Refining a minibinder against a putative nuclease from Mycoplasmopsis gallinarum

The target is a putative nuclease from Mycoplasmopsis gallinarum, or possibly one domain of it: MNNQYIGLRIFGIDTPEIKKSNDEKLALKENYYGQKAKQELIRLLKWKVIKIKILKIDKYQRKVVILKNYQNVDVAMQLLKKGLARVKYVSLYKYSKPYWIVDDKLIEYYYKMVNLENEARKLNLGIWKENLKYVFHKN

The starting design is a 75-residue minibinder: MKKLKIYSDSPDDSEEPTKEDLEKAKKILMKELGLKEDDVKIEGDFINLTLSDEQQEKFIDWINGGGKINAEELL

Modelled complex:
Amino acid sequence: MNNQYIGLRIFGIDTPEIKKSNDEKLALKENYYGQKAKQELIRLLKWKVIKIKILKIDKYQRKVVILKNYQNVDVAMQLLKKGLARVKYVSLYKYSKPYWIVDDKLIEYYYKMVNLENEARKLNLGIWKENLKYVFHKN
Amino acid sequence: MKKLKIYSDSPDDSEEPTKEDLEKAKKILMKELGLKEDDVKIEGDFINLTLSDEQQEKFIDWINGGGKINAEELL
């Protein structure tokens, strides 16, 4: 019985991890940017109703979600726009299951994510000021 | 290595959950966050949560902590 396996992950993004213990093996600036991403999440979700759209219920592992705040601001899009996340765990390549997406609306959502990420890169926002090996301990 | 699916298996499958799917998800969210019935409302494709400050912190920790297991294999 795997009740603790139920996780919640925001669709299509990866944020830097937060230090949880002294033996955590994080990249040099990973906790710093992870805390900034967490603070933005707190700010976006503060005060009011949080809106959750579940894209898939996986009976084994986790719920993959789109999150919006009470003003319908998309959390993933805002994190990408500010350079506090990267696009990850989503692919148009069919051999990249389980990350492969086929639904036209979800593919459109993916391209919007990529566009926001690219704009953040061009503006050197957040994590894009860094060599990413200092922000993500996993390649 | 075993990979998990996070999208529809069929072109004609709705990305939109059924009413039954949303009710199941509502119950899971209530259990995980300690919510009352009146704190959780289904509106269209979305489940709307009204959170206390403590429940919001738990939700954010759940997102941050529970996100380590990706859909790539456990093999």

The site combines a strand edge with a hydrophobic patch bordered by lysines. Binder I47 and L49 form backbone hydrogen bonds with target I52 and I50, while the binder's second helix lays F59, I60 and I63 across the patch, which includes target L8, I10, L41, I42 and L45. At the margins, binder D45 and D61 form salt bridges with target K53 and K38.

All structures and binding outcomes here are computed, and none has been tested by experiment. Each trial applies a few swaps to the incumbent, the best design so far, and is judged against it.

Trial 1 makes K3T+K5D+D45R, and predicted binding is greatly reduced. Binder K3 had no stable contact and K5 only grazed the target, but D45 paired with target K53. The variant cannot be placed reliably, so its contacts are unknown. Putting arginine beside that lysine plausibly turns attraction into repulsion, though the swap is not tested alone.

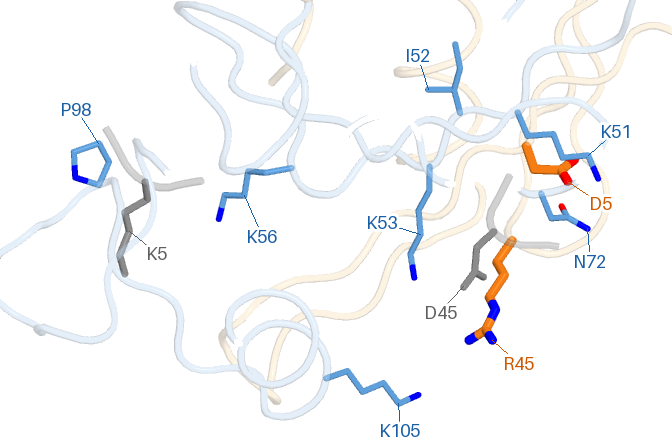
K5D and D45R laid onto the earlier pose, with old side chains in gray, new ones in orange and target residues, including K53, K56 and P98, in blue. These views use one predicted model apiece and draw its polar contacts as dashes; the description keeps to bonds found in a majority of the models.

In trial 2, P17T+A25L+A71I makes the modelled interaction much weaker. All three positions had little or no contact before. Now binder T17 hydrogen-bonds to the backbone of target I54, L25 rests on target I54 and K63, and I71 reaches target Q4 and I6. However, the binder shifts, its L29 leaving target I52 and its I6 leaving target Y99. New contacts need not add up to a better interface.

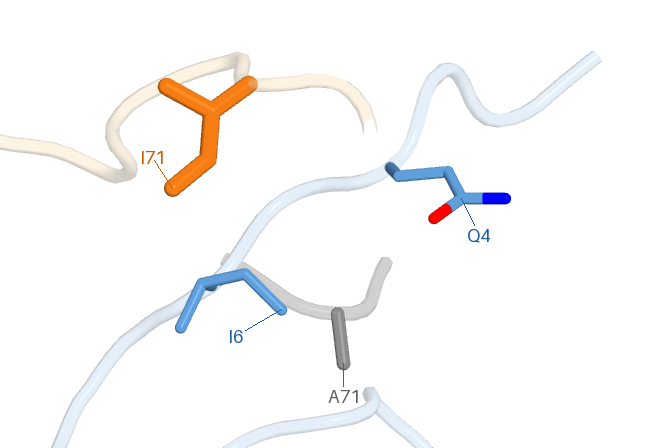
A71I beside target Q4 and I6, with the old binder laid onto the new pose.

Trial 3, K5S+I63V, leaves predicted binding essentially unchanged. Binder position 5 stays at the fringe, and valine meets target L8 and I10 as isoleucine did, so a slightly smaller branched side chain seems tolerated. The pose moves and binder W62 loses its hydrogen bond to target I6, with no evident net cost. The starting design remains the incumbent.

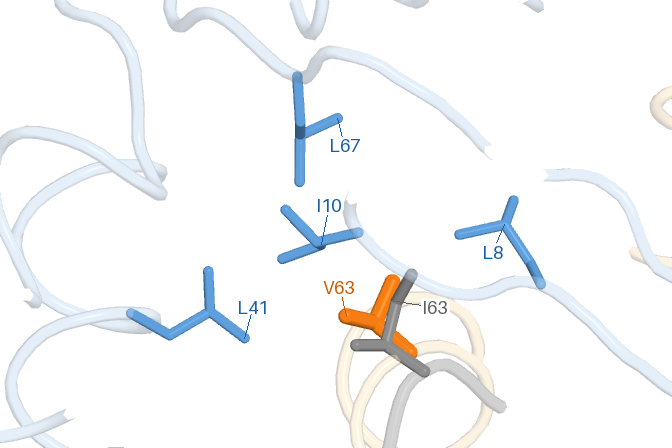
I63V among target L8, I10, L41 and L67.

Trial 4 introduces E15R+W62L, and predicted binding is improved. Binder W62 lay against target G7 and L8 and hydrogen-bonded to the backbone of target I6; L62 instead makes a backbone-to-backbone bond with target L8. Perhaps the smaller residue lets the main chains approach. Binder E15 only brushed target L55, whereas R15 leans on target I57. In the shifted pose, binder P17, D21 and L29 meet target I54, I57 and I6, respectively. Either swap could be responsible, and both are carried forward.

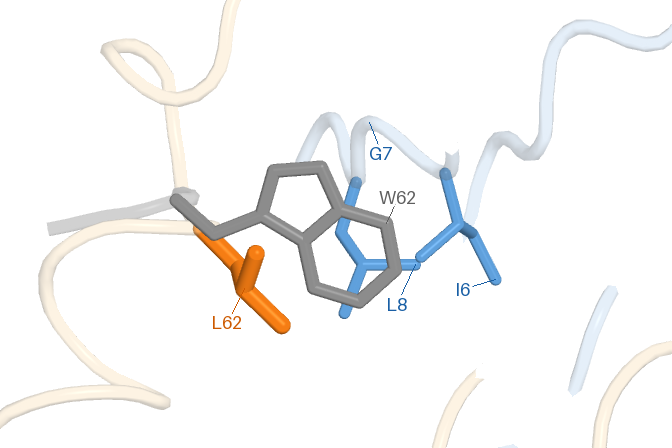
W62L next to target I6, G7 and L8.

With S10M+D21Y+I69L in trial 5, predicted affinity is lower. Binder Y21 keeps the aspartate's contact with target I57 and adds target I54, M10 just reaches target W100, and position 69 still has no lasting partner. The pose moves, but these contacts do not explain the loss.

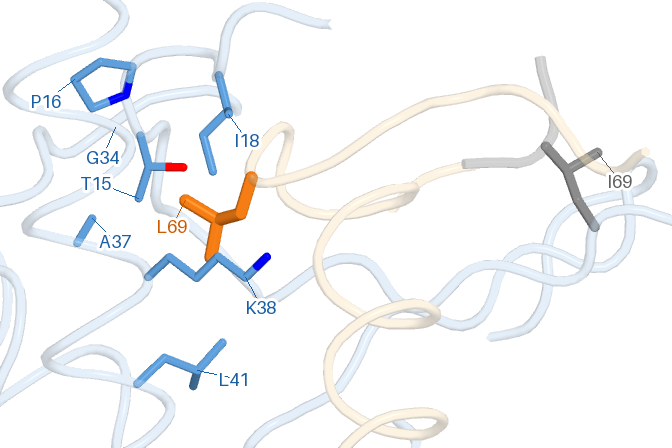
I69L with target I18, K38 and L41, the old binder laid onto the new pose.

Trial 6 tries I6L+S8P, and predicted binding stays level. Neither binder position holds onto the target before or after, which fits a neutral result despite some movement of the pose. The swaps are not kept.

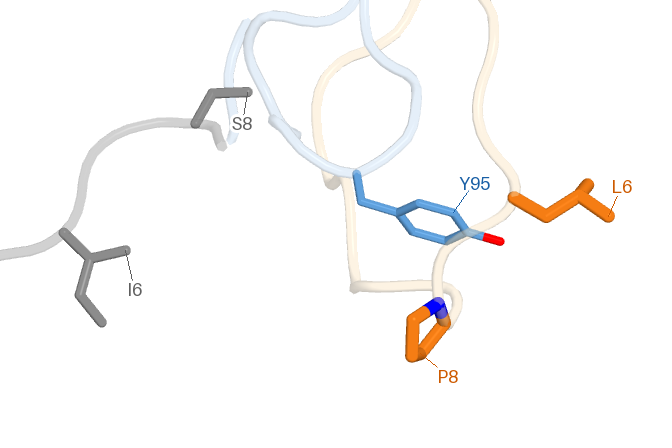
I6L and S8P with target Y95, the old binder laid onto the new pose.

In trial 7, S10H+L22Q leaves predicted affinity about the same. Binder position 10 remains free, and Q22 gives up the contact that leucine made with target I54. That hydrophobic contact appears dispensable, and the incumbent stands.

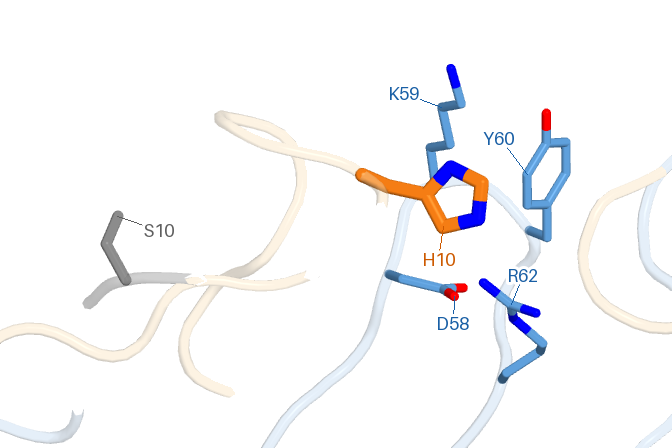
S10H with target D58, K59, Y60 and R62, the old binder laid onto the new pose.

Trial 8, K24R+F59M, is predicted to impair binding. Binder position 24 has no stable contact in either form. Binder F59 sat among target L8, L45, I50, I52 and L67, and methionine no longer reaches L45 or L67. The likely cause is that a slender, flexible chain fills this hydrophobic hollow less fully than an aromatic ring.

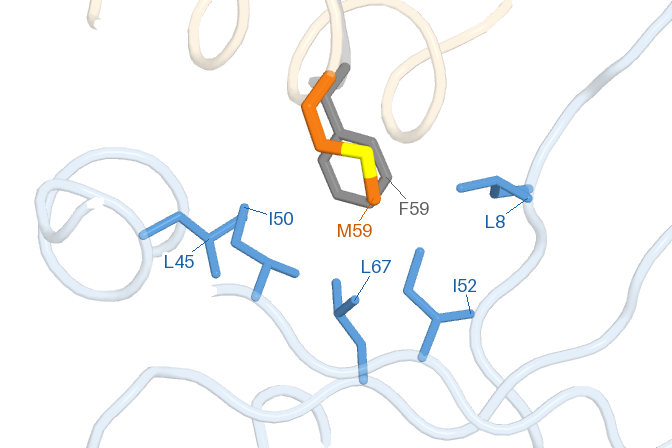
F59M among target L8, L45, I50, I52 and L67.

Trial 9 makes L49I+T50S, and predicted binding is effectively unchanged. Binder I49 preserves the backbone bond to target I50 and the contact with target I52, and also nestles against I50. Binder position 50 still only skims target K48 and V49. Strand pairing uses main-chain atoms, which may be why these conservative swaps matter little. Neither is kept.

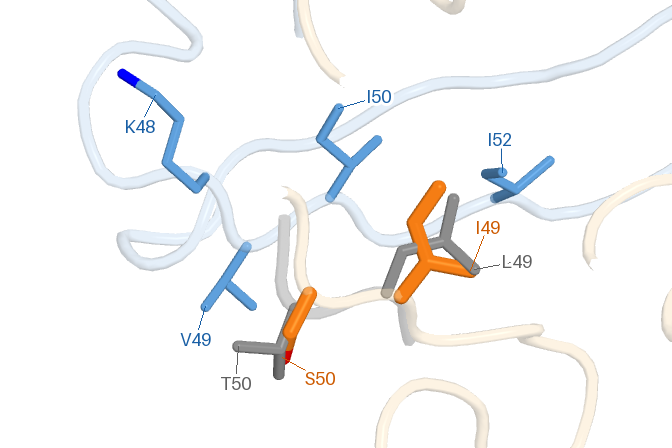
L49I and T50S along target K48, V49, I50 and I52.

The modelled interaction gets weaker in trial 10, with I47V+N48E. Binder V47 retains the backbone bond to target I52, and E48 settles against target K51, which asparagine hardly reached. As the pose adjusts, though, binder L29 leaves target I6 and binder E16 approaches the similarly charged target D103. These indirect changes may outweigh the local gain.

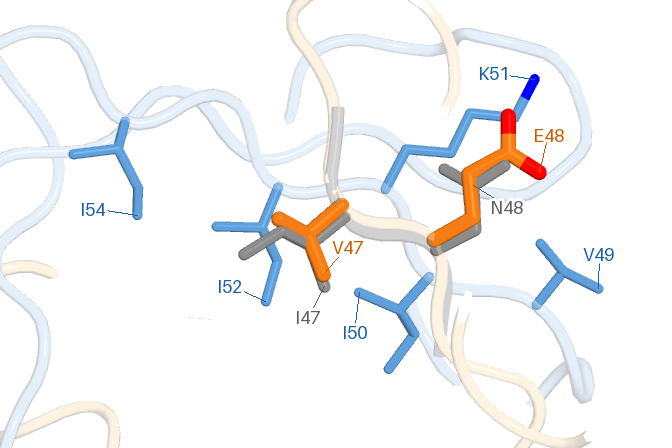
I47V and N48E opposite target I50, K51, I52 and I54.

Trial 11 brings K2S+Q56F, and predicted affinity is higher. Binder position 2 stays out of contact. Binder Q56 hydrogen-bonded to the backbone of target I42 and L45; phenylalanine gives up those bonds and spreads over target I42, L45, K48 and I50. Binder D53 also gains a salt bridge to target K48, while F59 loses target L45 and L29 loses target I6. Covering this largely nonpolar surface with a ring probably drives the gain, although Q56F is not isolated. Both swaps enter the incumbent.

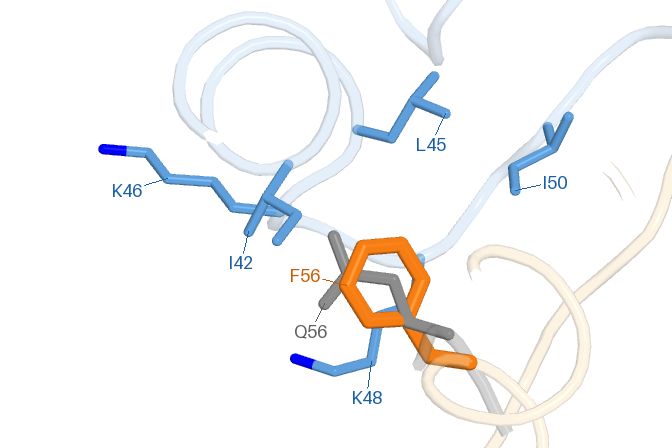
Q56F with target I42, L45, K46, K48 and I50.

In trial 12, K3R+S14I+A71I makes the modelled interaction stronger. Binder positions 3 and 71 have no stable partners before or after. Binder S14 touched only target K56, whereas isoleucine also reaches target F11 and L55, suggesting a hydrophobic anchor for the loop. Around it, binder D13 meets target K56, R15 forms a backbone bond with target L55, and E16 takes over from D45 in the salt bridge to target K53. All three swaps are kept. A71I was also part of trial 2, a reminder that a group's result says little about each member.

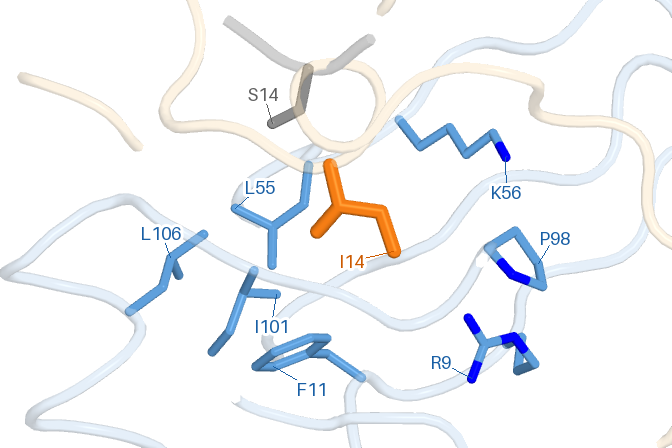
S14I near target F11, L55 and K56, with the old binder laid onto the new pose.

Trial 13 tests Y7D+P11Y+E32Y, and predicted binding is reduced. Binder Y7 hydrogen-bonded to target D58 and lay against target R62; the short aspartate does neither. Binder Y11 trades the proline's contact with target W100 for target P98, Y99 and a bond to the backbone of target Y89, while Y32 loosens the contact with target I6. The binder loop also loses its D13 contact and R15 backbone bond, so the losses plausibly exceed the gains.

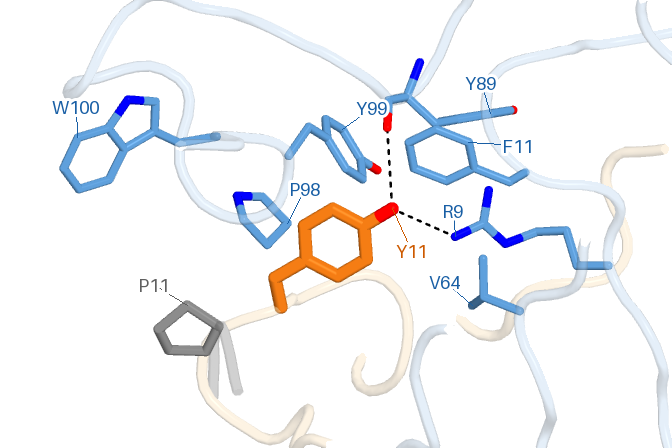
P11Y among target Y89, P98, Y99 and W100, with the old binder laid onto the new pose.

Trial 14, I47F+L75V, lowers predicted affinity. Binder position 75 remains unengaged. Binder F47 keeps the backbone bond to target I52 and adds contact with target I54, but the pose shifts and binder P11, D13 and R15 lose their holds on target W100, K56 and L55. Extra bulk on the strand may be accommodated at the loop's expense.

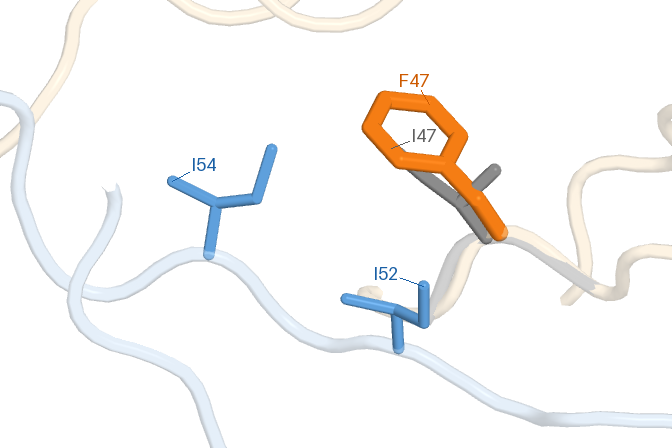
I47F beside target I52 and I54.

Trial 15 makes P17V+L62Y+I69E, which is predicted to impair binding. Binder V17 loses the proline's contact with target K53, and Y62 only grazes target G7 and L8, without leucine's backbone bond. Binder E69 gains a salt bridge with target K20, but the loop contacts at binder P11, D13 and R15 disappear again. Neither tryptophan nor tyrosine makes the bond to target L8, hinting that a large ring fits poorly at binder position 62.

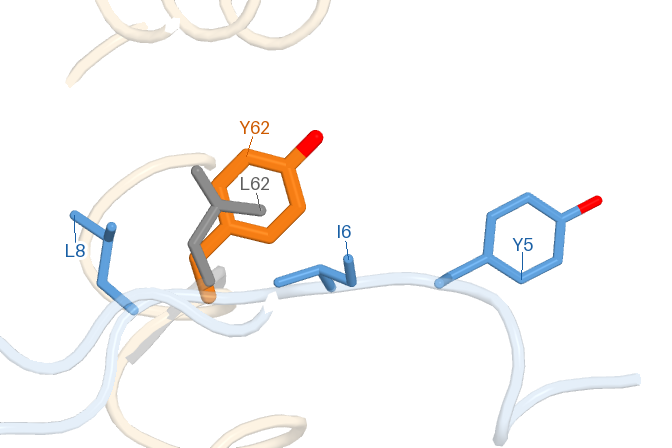
L62Y next to target Y5, I6 and L8.

With R3I+I47Y+F59L in trial 16, the modelled interaction gets far weaker. Binder position 3 stays unengaged and Y47 keeps the strand bond. Binder L59, however, retains only target I50, losing target L8, I52 and L67. The same loop contacts go too, although the binder's first helix finds new ones. An underfilled hollow and a bulkier strand would agree with trials 8 and 14, but their shares cannot be separated.

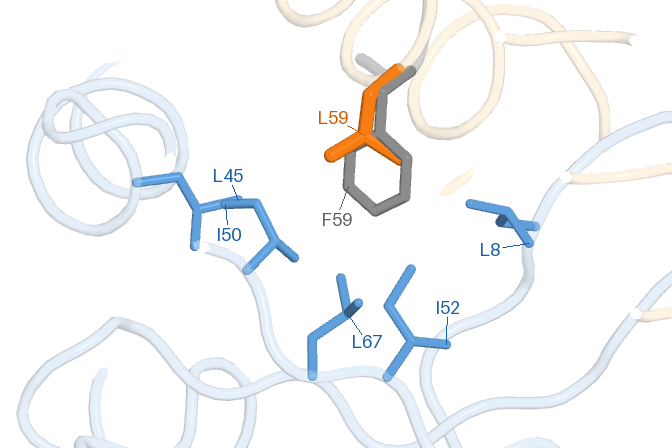
F59L among target L8, L45, I50, I52 and L67.

The best design overall is the incumbent from trial 12, which carries K2S+K3R+S14I+E15R+Q56F+W62L+A71I. Its predicted binding is greatly improved over the start, and its interface is modelled with confidence.

Its sequence is: MSRLKIYSDSPDDIREPTKEDLEKAKKILMKELGLKEDDVKIEGDFINLTLSDEQFEKFIDLINGGGKINIEELL

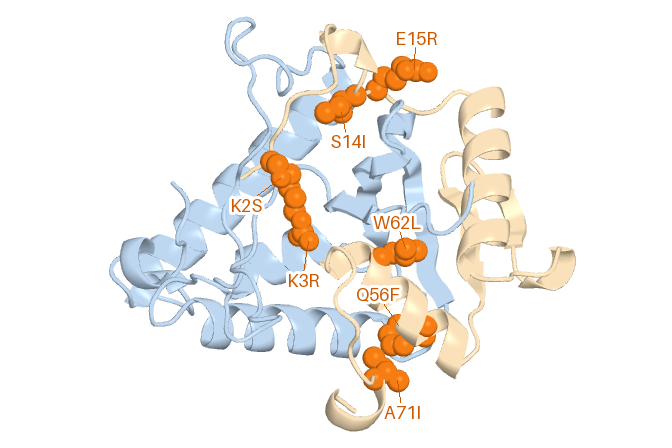
The whole final complex, with the target in pale blue, the binder in pale orange and the side chains that differ from the start as orange spheres.

Against this target, the predictions favor a binder helix that covers the hydrophobic patch, with phenylalanine at 56 and 59, leucine at 62 beside target L8, and isoleucine or valine at 63. They favor a binder strand paired with target I50 and I52, with isoleucine at 47 and leucine or isoleucine at 49. In the binder loop, they favor a hydrophobic residue at 14 against target F11 and L55, supported by Y7, P11 and the backbone of R15. Acidic binder residues at 16, 45 and 53 complement target K53, K105 and K48.

Because the swaps came in groups, these preferences are inferences. The predictions argue against a positive charge at binder position 45, a smaller side chain at 59, aromatic rings at 47 or 62, and any added contact that pulls the binder loop away from target L55, K56 and W100.